How a nanobody meets the helical face of a DNA-repair methyltransferase

The surface to picture is a patch of helices with loops beside them. Acidic side chains stand on the helices, small and greasy residues lie between them, and the loops add prolines, lysines and a phenylalanine. It belongs to methylated-DNA--protein-cysteine methyltransferase, a protein that repairs alkylated DNA. The binder is a nanobody, a single antibody domain that reaches its target mainly through three loops, CDR1, CDR2 and CDR3. Every structure here is modelled, and every verdict on binding is a prediction that rests on scoring the modelled interface.

Target sequence: MICFRNTRIGRIGIGVENGKVTSLYFENYDYDPKKVADSSMETPLHKNAFSQLDEYLAGNRKAFDLPLAPSGTEFMENVWAALLEIPYGKTACYQEVAVSVGSPKAVRAVGLANNRNPIPIFIPCHRVIGKNGKLVGFGGGLDLKQKLLDLERENAGFGQQKQF
Starting nanobody: DVQLVESGGGLVQPGGSLRLSCAASGDIFRIITMGWYRQAPGKQRELVATITSLGITDYADSVKGRFTISRDNAKNTVYLQMNSLRPEDTAVYYCNARVHRERFELVDYWGQGTLVTVSS

Structure prediction before any mutation:
Amino acid sequence: MICFRNTRIGRIGIGVENGKVTSLYFENYDYDPKKVADSSMETPLHKNAFSQLDEYLAGNRKAFDLPLAPSGTEFMENVWAALLEIPYGKTACYQEVAVSVGSPKAVRAVGLANNRNPIPIFIPCHRVIGKNGKLVGFGGGLDLKQKLLDLERENAGFGQQKQF
Amino acid sequence: DVQLVESGGGLVQPGGSLRLSCAASGDIFRIITMGWYRQAPGKQRELVATITSLGITDYADSVKGRFTISRDNAKNTVYLQMNSLRPEDTAVYYCNARVHRERFELVDYWGQGTLVTVSS
């Protein structure tokens, strides 16, 4: 079941099934505050996931502590698991991820799997960039991807707080 | 279950070198991060170095330029090359591994430690 809230990055949907987070959606910035205000349909996990997302966007959280269950092919799930290795404020290129999952020649397939990540931000597909530093694909758009990378870089080294 | 076995500790003179190894074995889906922590008598355990399976490293400021972490993903083994050792490096060194038990569940494992003594 998917619940929506307005956040610092716009209207976000979070899907929860069987006590685990399964999806995160970037919806249009056309939002309905009544639907958000009627969030009485949210489970405790929805509330926790949105709380952690808000903390992250405020620069107050560097790691998520949420049960995740993304669904895809075995290869895609291996790629998504590898993305979780990329620390806050760091990046990896697609080739490095391909090597990490034991398929060093599968760079295009890694790119596809990264683009099909059902839980962006919580699974940090935004931390994967092109070899030359160029941004390639992100479900919330490349502008948001860059802003998330900037947020993380600015907060990675010190207790100094930056917000989205 | 996962077991971590450290080796390579010992007694060395100041300015000397040691190489620590830590091998992970057991029912492992995927090792995410391996690293070394140390605890001197009367002090809290502190991070020394970490390395991800992607090769991303991090070091404590006190060891930068002297210690090098590396890993062999095929052997599930992490190494710590410790050069220019100082008496302040004397501690029990612990291996740590963050492991996927299931594809998206992370668990930390710790070795029992190996003693490094730096004294003349």

Numbering runs straight along each chain as shown. On the target, Glu74, Glu77, Glu85 and Glu96 supply negative charge, Lys90 and Lys162 positive charge, and Leu68, Pro87 and Phe158 greasy surface. The starting nanobody has no trustworthy modelled placement on this patch, so the earliest steps can be compared only by outcome. Each step edits the best design so far, the parent.

What do F29A in CDR1 and S53D in CDR2 do together? One trims an aromatic ring to a methyl group; the other puts a negative charge in place of a small polar side chain.
Result: predicted affinity is essentially unchanged, and the parent stays. Neither design has a reliable pose, so no contact can explain the tie.

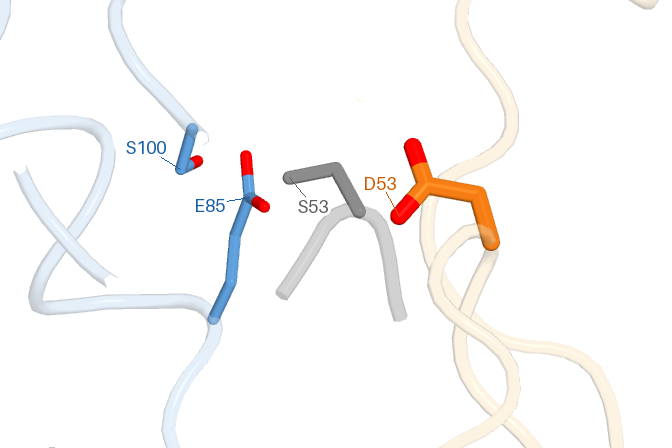
S53D in close-up, with the old side chain gray, the new one orange, and target residues Glu85 and Ser100 blue. Dashes in these pictures mark polar contacts in a single prediction; the text follows the consensus of the predictions, so the two can differ.

Does reshaping greasy side chains matter? This step pairs I32V in CDR1, slightly smaller, with L54I in CDR2, the same size but branched differently.
Result: the pair comes out level with the parent in the prediction, and is not kept. Both edits preserve greasy character, which may be why so little changes, though no dependable pose exists to check.

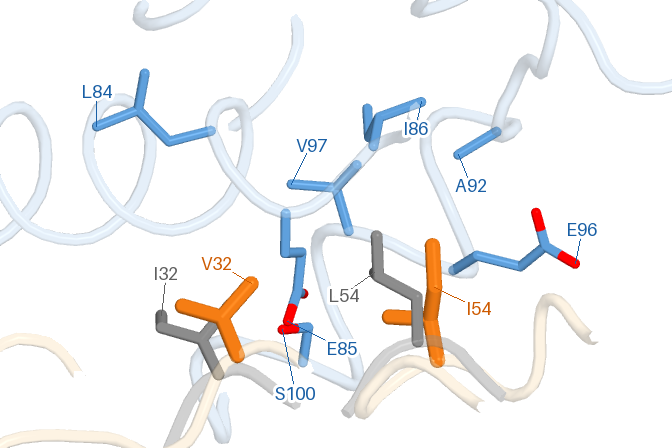
L54I and I32V near target residues Leu84, Glu85, Ile86 and Glu96.

What if CDR2 takes S53V and I56K, one position turning greasy and the other gaining a positive charge?
Result: the variant underperforms in silico, so the parent remains. The contacts are unresolved before and after, and the two edits cannot be separated.

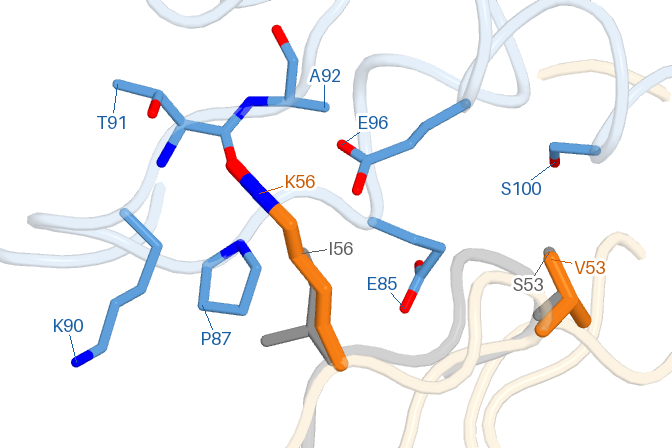
I56K and S53V near target residues Glu85, Pro87, Lys90 and Ser100.

Can larger aromatic side chains help CDR2? The edits are T52Y and L54F.
Result: the variant outperforms the parent in silico, and both edits carry forward. A pose now emerges in which Tyr52 rests on the target's Pro87, while Phe54 touches Glu85, Ile86, Glu96 and Ser100. The broad, flat rings probably offer more surface for contact than Thr and Leu, but the step does not say which edit matters more.

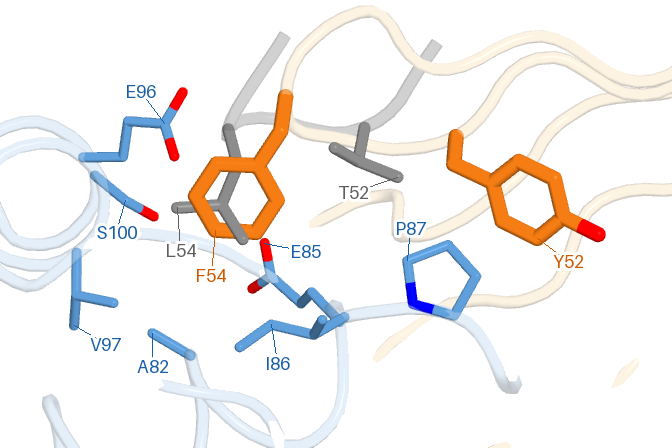
L54F and T52Y near target residues Glu85, Ile86, Pro87 and Ser100.

How does the new parent take I56E in CDR2 and R98F in CDR3? In the parent, Ile56 lies against the target's Pro87 and Lys90, and Arg98 has only marginal contact with Ala63 and Phe64.
Result: this is expected to be a weaker binder, and the parent stays. The variant's placement is unreliable. Glu is a poor substitute for Ile's greasy contact with Pro87, a plausible part of the loss, but R98F may contribute too.

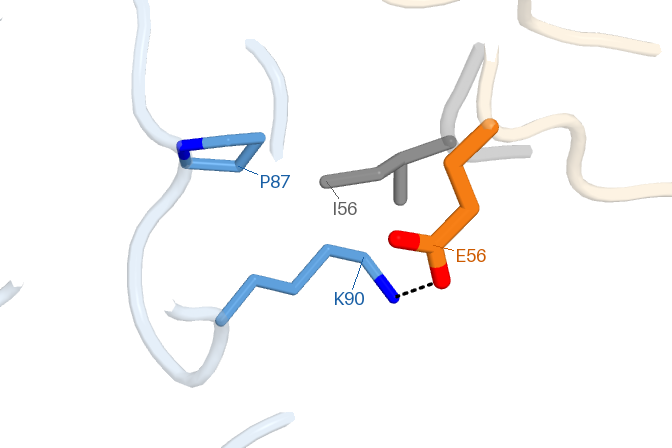
I56E near target residues Pro87 and Lys90.

What follows from T33D in CDR1 with R103K in CDR3? The first adds a negative charge; the second keeps a positive one on a slimmer side chain.
Result: predicted affinity increases, and both edits enter the parent. Thr33 has no lasting contact, whereas Asp33 forms a salt bridge with the target's Lys162. Lys103 keeps Arg103's salt bridge with Glu77 and hydrogen bond to Asn78, but gives up packing on Asn78 and Ala81. Binder residues Tyr37, Asn96 and Asp108 also engage Lys162. The new opposite-charge pairing likely helps, though the pair was tested only together.

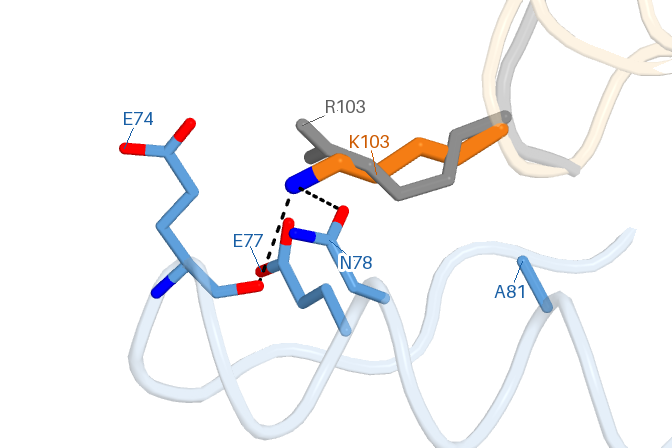
R103K near target residues Glu74, Glu77, Asn78 and Ala81.

Is there more to gain from I31E in CDR1 and T50L in CDR2?
Result: no real change is predicted, and the parent stays. Residue 31 only grazes the target's Glu85, whether Ile or Glu. Leu50 gains packing on Lys162, but Tyr37 loses its own contact there and Ser53 leaves Glu85. Gains and losses may simply offset one another.

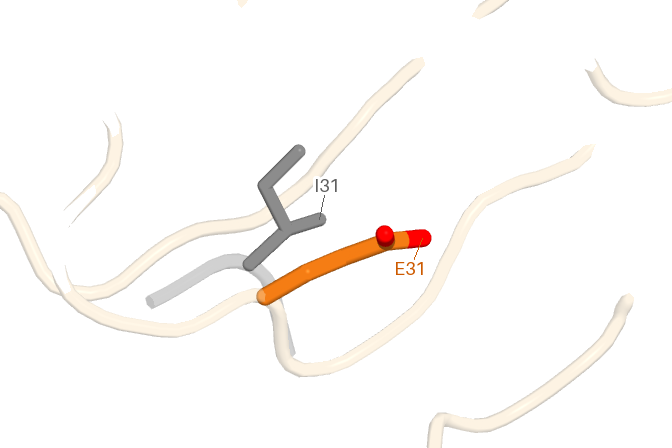
I31E, with no target residue close enough to be drawn.

What does a single hydroxyl offer at position 29? This step joins F29Y in CDR1 to Y59T in CDR2.
Result: the variant comes out ahead in the prediction, and both edits are kept. Phe29 brushes the target's Asn78; Tyr29 hydrogen-bonds to it, as its added polar group makes possible. Thr59 makes slight contact with Phe158. Arg30 now packs on Ala82 and Ile32 on Leu84, while Arg45 and Trp110 leave Phe164 and Asp108 loses its salt bridge with Lys162. The balance is favorable, but credit cannot be divided.

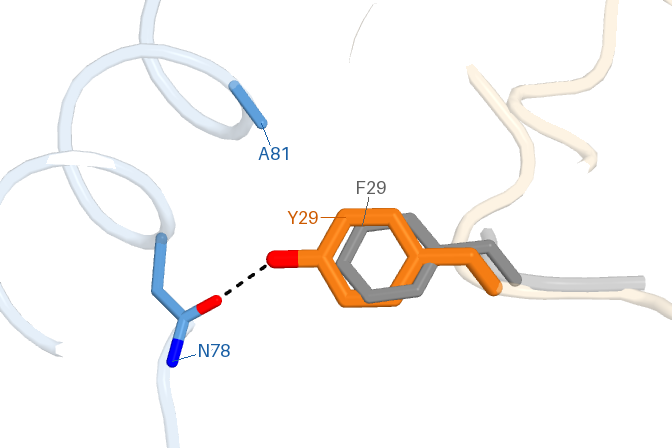
F29Y near target residues Asn78 and Ala81.

What happens when CDR3 changes at three places: N96E, V99I and H100S?
Result: a further predicted gain, and all three edits join the parent. Asn96 hydrogen-bonds to the target's Lys162; Glu96 forms a salt bridge instead, a sensible match of opposite charges. Position 99 has no lasting contact either way, and Ser100 drops His100's packing on Ala81. Elsewhere, Arg30 reaches Glu85, and Phe104 gains Leu68 and Ile123 while leaving Leu84. No variant isolates the three edits.

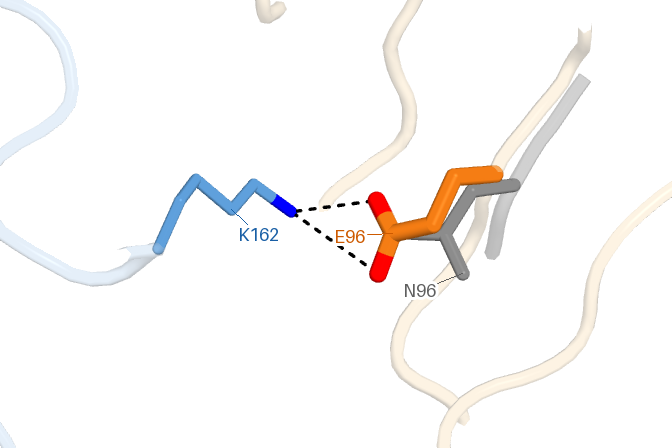
N96E near target residue Lys162.

Does this parent tolerate I32L in CDR1 with F54P in CDR2? Ile32 packs on the target's Leu84 and Glu85, and Phe54 covers Glu85, Ile86, Ala92, Glu96, Val97 and Ser100.
Result: a large predicted loss, and the parent stays. The variant has no dependable placement. Pro lacks Phe's aromatic ring and much of its bulk, so losing that broad contact is a likely factor, though I32L is not excluded.

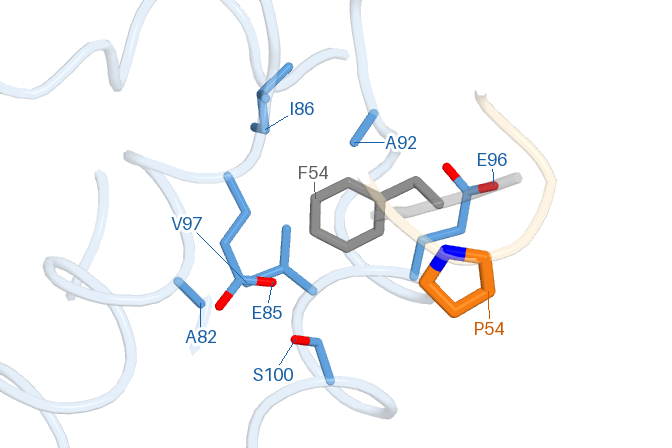
F54P laid onto the parent's pose, near target residues Glu85, Ile86, Glu96 and Val97.

What if Y29F, Y52T and E102G are made together, across all three loops?
Result: the variant falls far behind the parent in the prediction and is dropped. Phe29 loses the hydrogen bond to the target's Asn78 and the packing on Ala81, as removing the hydroxyl might allow. Yet Thr52 still packs on Pro87, and residue 102 has no lasting contact before or after. Ser53 also leaves Glu85, and Lys103 loses its salt bridge with Glu74. These changes seem modest for so large a drop, which remains partly unexplained.

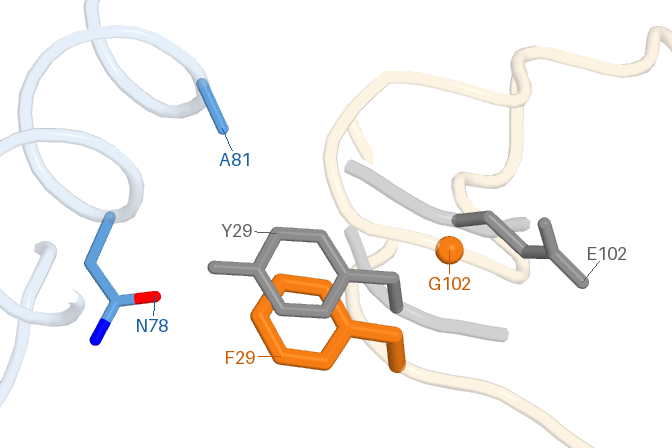
Y29F and E102G near target residues Asn78 and Ala81.

Can smaller polar side chains stand in at R30S in CDR1 and F104T in CDR3? Arg30 packs on Ala81, Ala82 and Glu85, pairs its charge with Glu85, and hydrogen-bonds to Ser100. Phe104 packs on Leu68, Pro70, Glu77, Trp80, Ala81 and Ile123.
Result: predicted affinity decreases sharply, and the parent stays. The variant's pose is not trustworthy. Ser cannot supply Arg's charge, nor Thr an aromatic ring; either lack could be to blame.

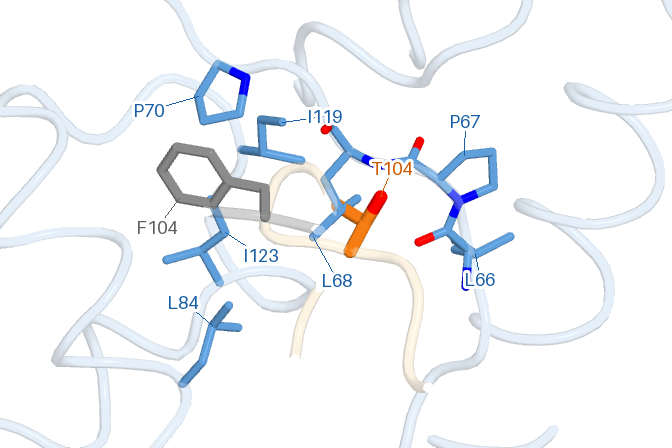
F104T laid onto the parent's pose, near target residues Leu68, Pro70, Leu84 and Ile123.

Would tyrosine serve at two charged positions, through D58Y in CDR2 and K103Y in CDR3? Asp58 packs on the target's Phe158 and hydrogen-bonds to the backbone of Gly159, while Lys103 forms salt bridges with Glu74 and Glu77.
Result: the variant is expected to be a much weaker binder, and the parent stays. No reliable pose remains. Tyr lacks the positive charge that answers the two glutamates, a probable cost, but D58Y may matter as well.

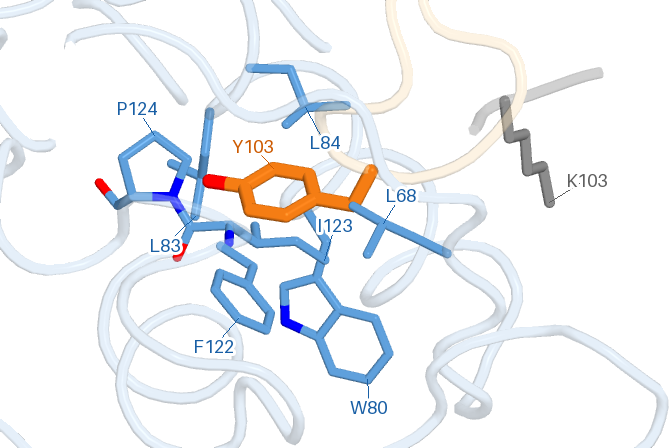
K103Y laid onto the parent's pose, near target residues Trp80, Leu84, Phe122 and Ile123.

Can CDR2 accept T50E and F54H? Thr50 packs on the target's Lys162, and Phe54 has the broad contact already described.
Result: the variant underperforms by a wide margin in silico, and the parent stays. Its placement is uncertain. His is more polar than Phe and may suit the greasy part of this site less well; Glu50 is not cleared of blame.

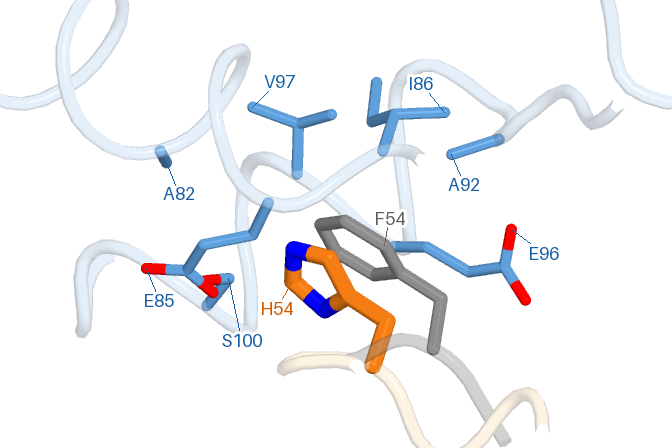
F54H laid onto the parent's pose, near target residues Glu85, Ile86, Glu96 and Val97.

Is greasy character enough at position 104? F104L tests it alongside D58W in CDR2.
Result: another large predicted loss, with the parent unchanged and no dependable pose for the variant. Leu is greasy but not aromatic, so it may not replace Phe104's wide contact. Trp58, however, also lacks the acidic group of Asp58, and the two effects cannot be separated.

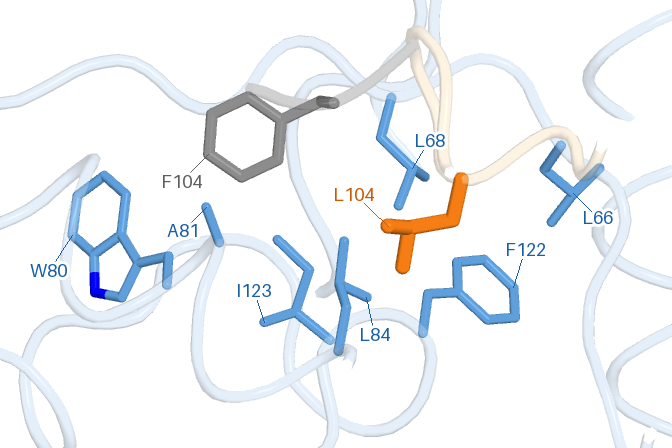
F104L laid onto the parent's pose, near target residues Leu68, Trp80, Ala81 and Ile123.

What do Y52V in CDR2 and F104P in CDR3 do? Tyr52 packs on the target's Pro87, and Phe104 sits in its greasy surroundings.
Result: the variant comes out far behind in the prediction, and the parent stays. No confident placement is found. Both edits remove an aromatic ring, a plausible source of lost contact, but their shares are unknown.

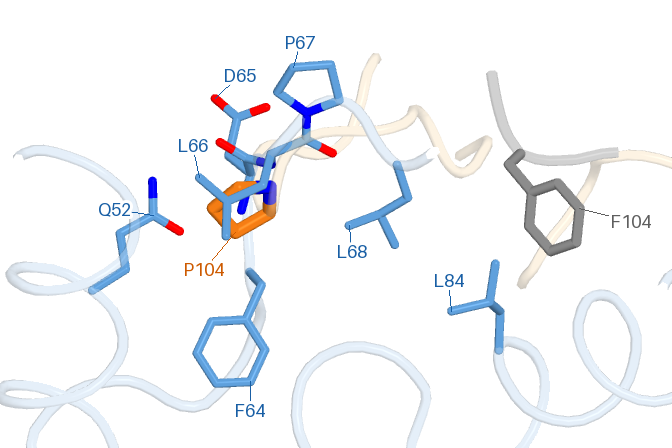
F104P laid onto the parent's pose, near target residues Phe64, Leu66, Leu68 and Leu84.

How do neighboring CDR2 positions respond to Y52R and S53Y? Tyr52 packs on the target's Pro87; Ser53 packs on Glu85 and hydrogen-bonds to it.
Result: predicted affinity drops steeply, and the parent stays. The variant's pose is unreliable. Tyr is much bulkier than Ser and may crowd the contact at Glu85, though Y52R could equally be responsible.

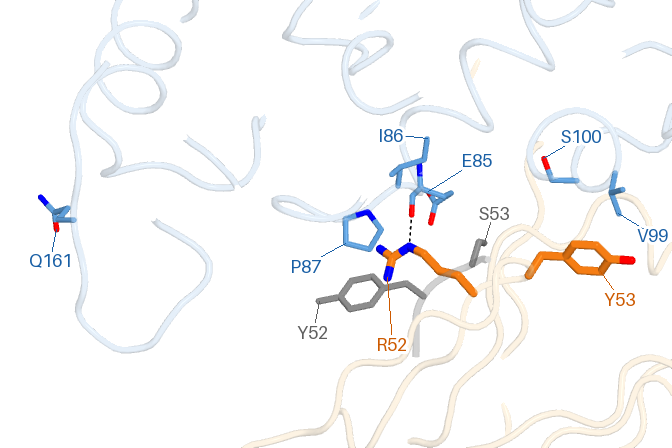
Y52R and S53Y near target residues Glu85, Pro87, Ser100 and Gln161.

What if F54E in CDR2 meets F104Y in CDR3, one adding a negative charge and the other only a hydroxyl?
Result: the prediction shows a large loss, and the parent stays, again with no trustworthy pose for the variant. Glu54 would put negative charge where Phe54 lies beside the target's Glu85 and Glu96, so repulsion is a reasonable suspicion. The part played by Tyr104 is unresolved.

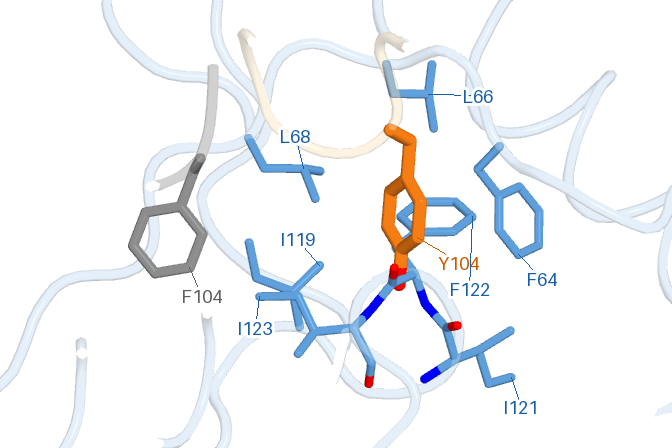
F104Y laid onto the parent's pose, near target residues Leu66, Leu68, Phe122 and Ile123.

The overall best is therefore the design from the step that introduced N96E, V99I and H100S, which also carries T52Y, L54F, T33D, R103K, F29Y and Y59T. It is predicted to bind far better than the starting nanobody, and its modelled interface is confident.

Final nanobody: DVQLVESGGGLVQPGGSLRLSCAASGDIYRIIDMGWYRQAPGKQRELVATIYSFGITDTADSVKGRFTISRDNAKNTVYLQMNSLRPEDTAVYYCEARISREKFELVDYWGQGTLVTVSS

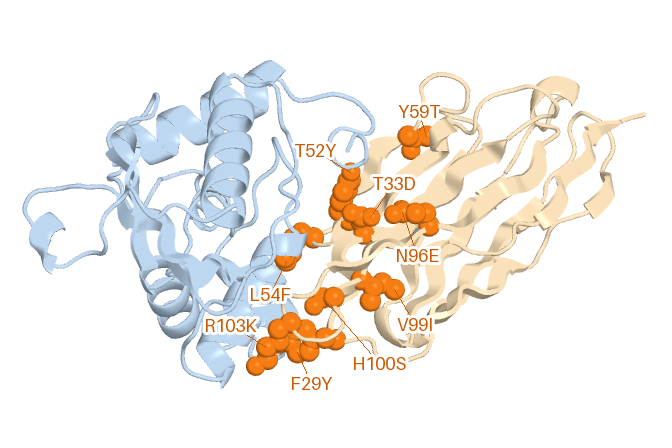
The whole final complex, with the target pale blue, the binder pale orange, and side chains that differ from the start shown as orange spheres.

What, then, does this target want from a binder? The predictions favor Phe at binder positions 54 and 104, where broad aromatic contact spans the helices and nearby loops. Every replacement tried for either Phe falls far behind, but always alongside another edit. They favor acids at 33 and 96 to meet Lys162, and a positive side chain at 103 to meet Glu74 and Glu77. Arg30 should stay for Glu85 and Ser100, and Tyr29 for Asn78. Position 56 appears to want a greasy side chain against Pro87 and Lys90, and 58 an Asp beside Phe158 and Gly159. At 52, Tyr is the supported choice, though Thr can keep the Pro87 contact; at 53, small Ser is the safer one. Avoid negative charge at 54, loss of positive charge at 30 or 103, and bulk at 53. Because the edits came in groups, these remain leads to test one at a time.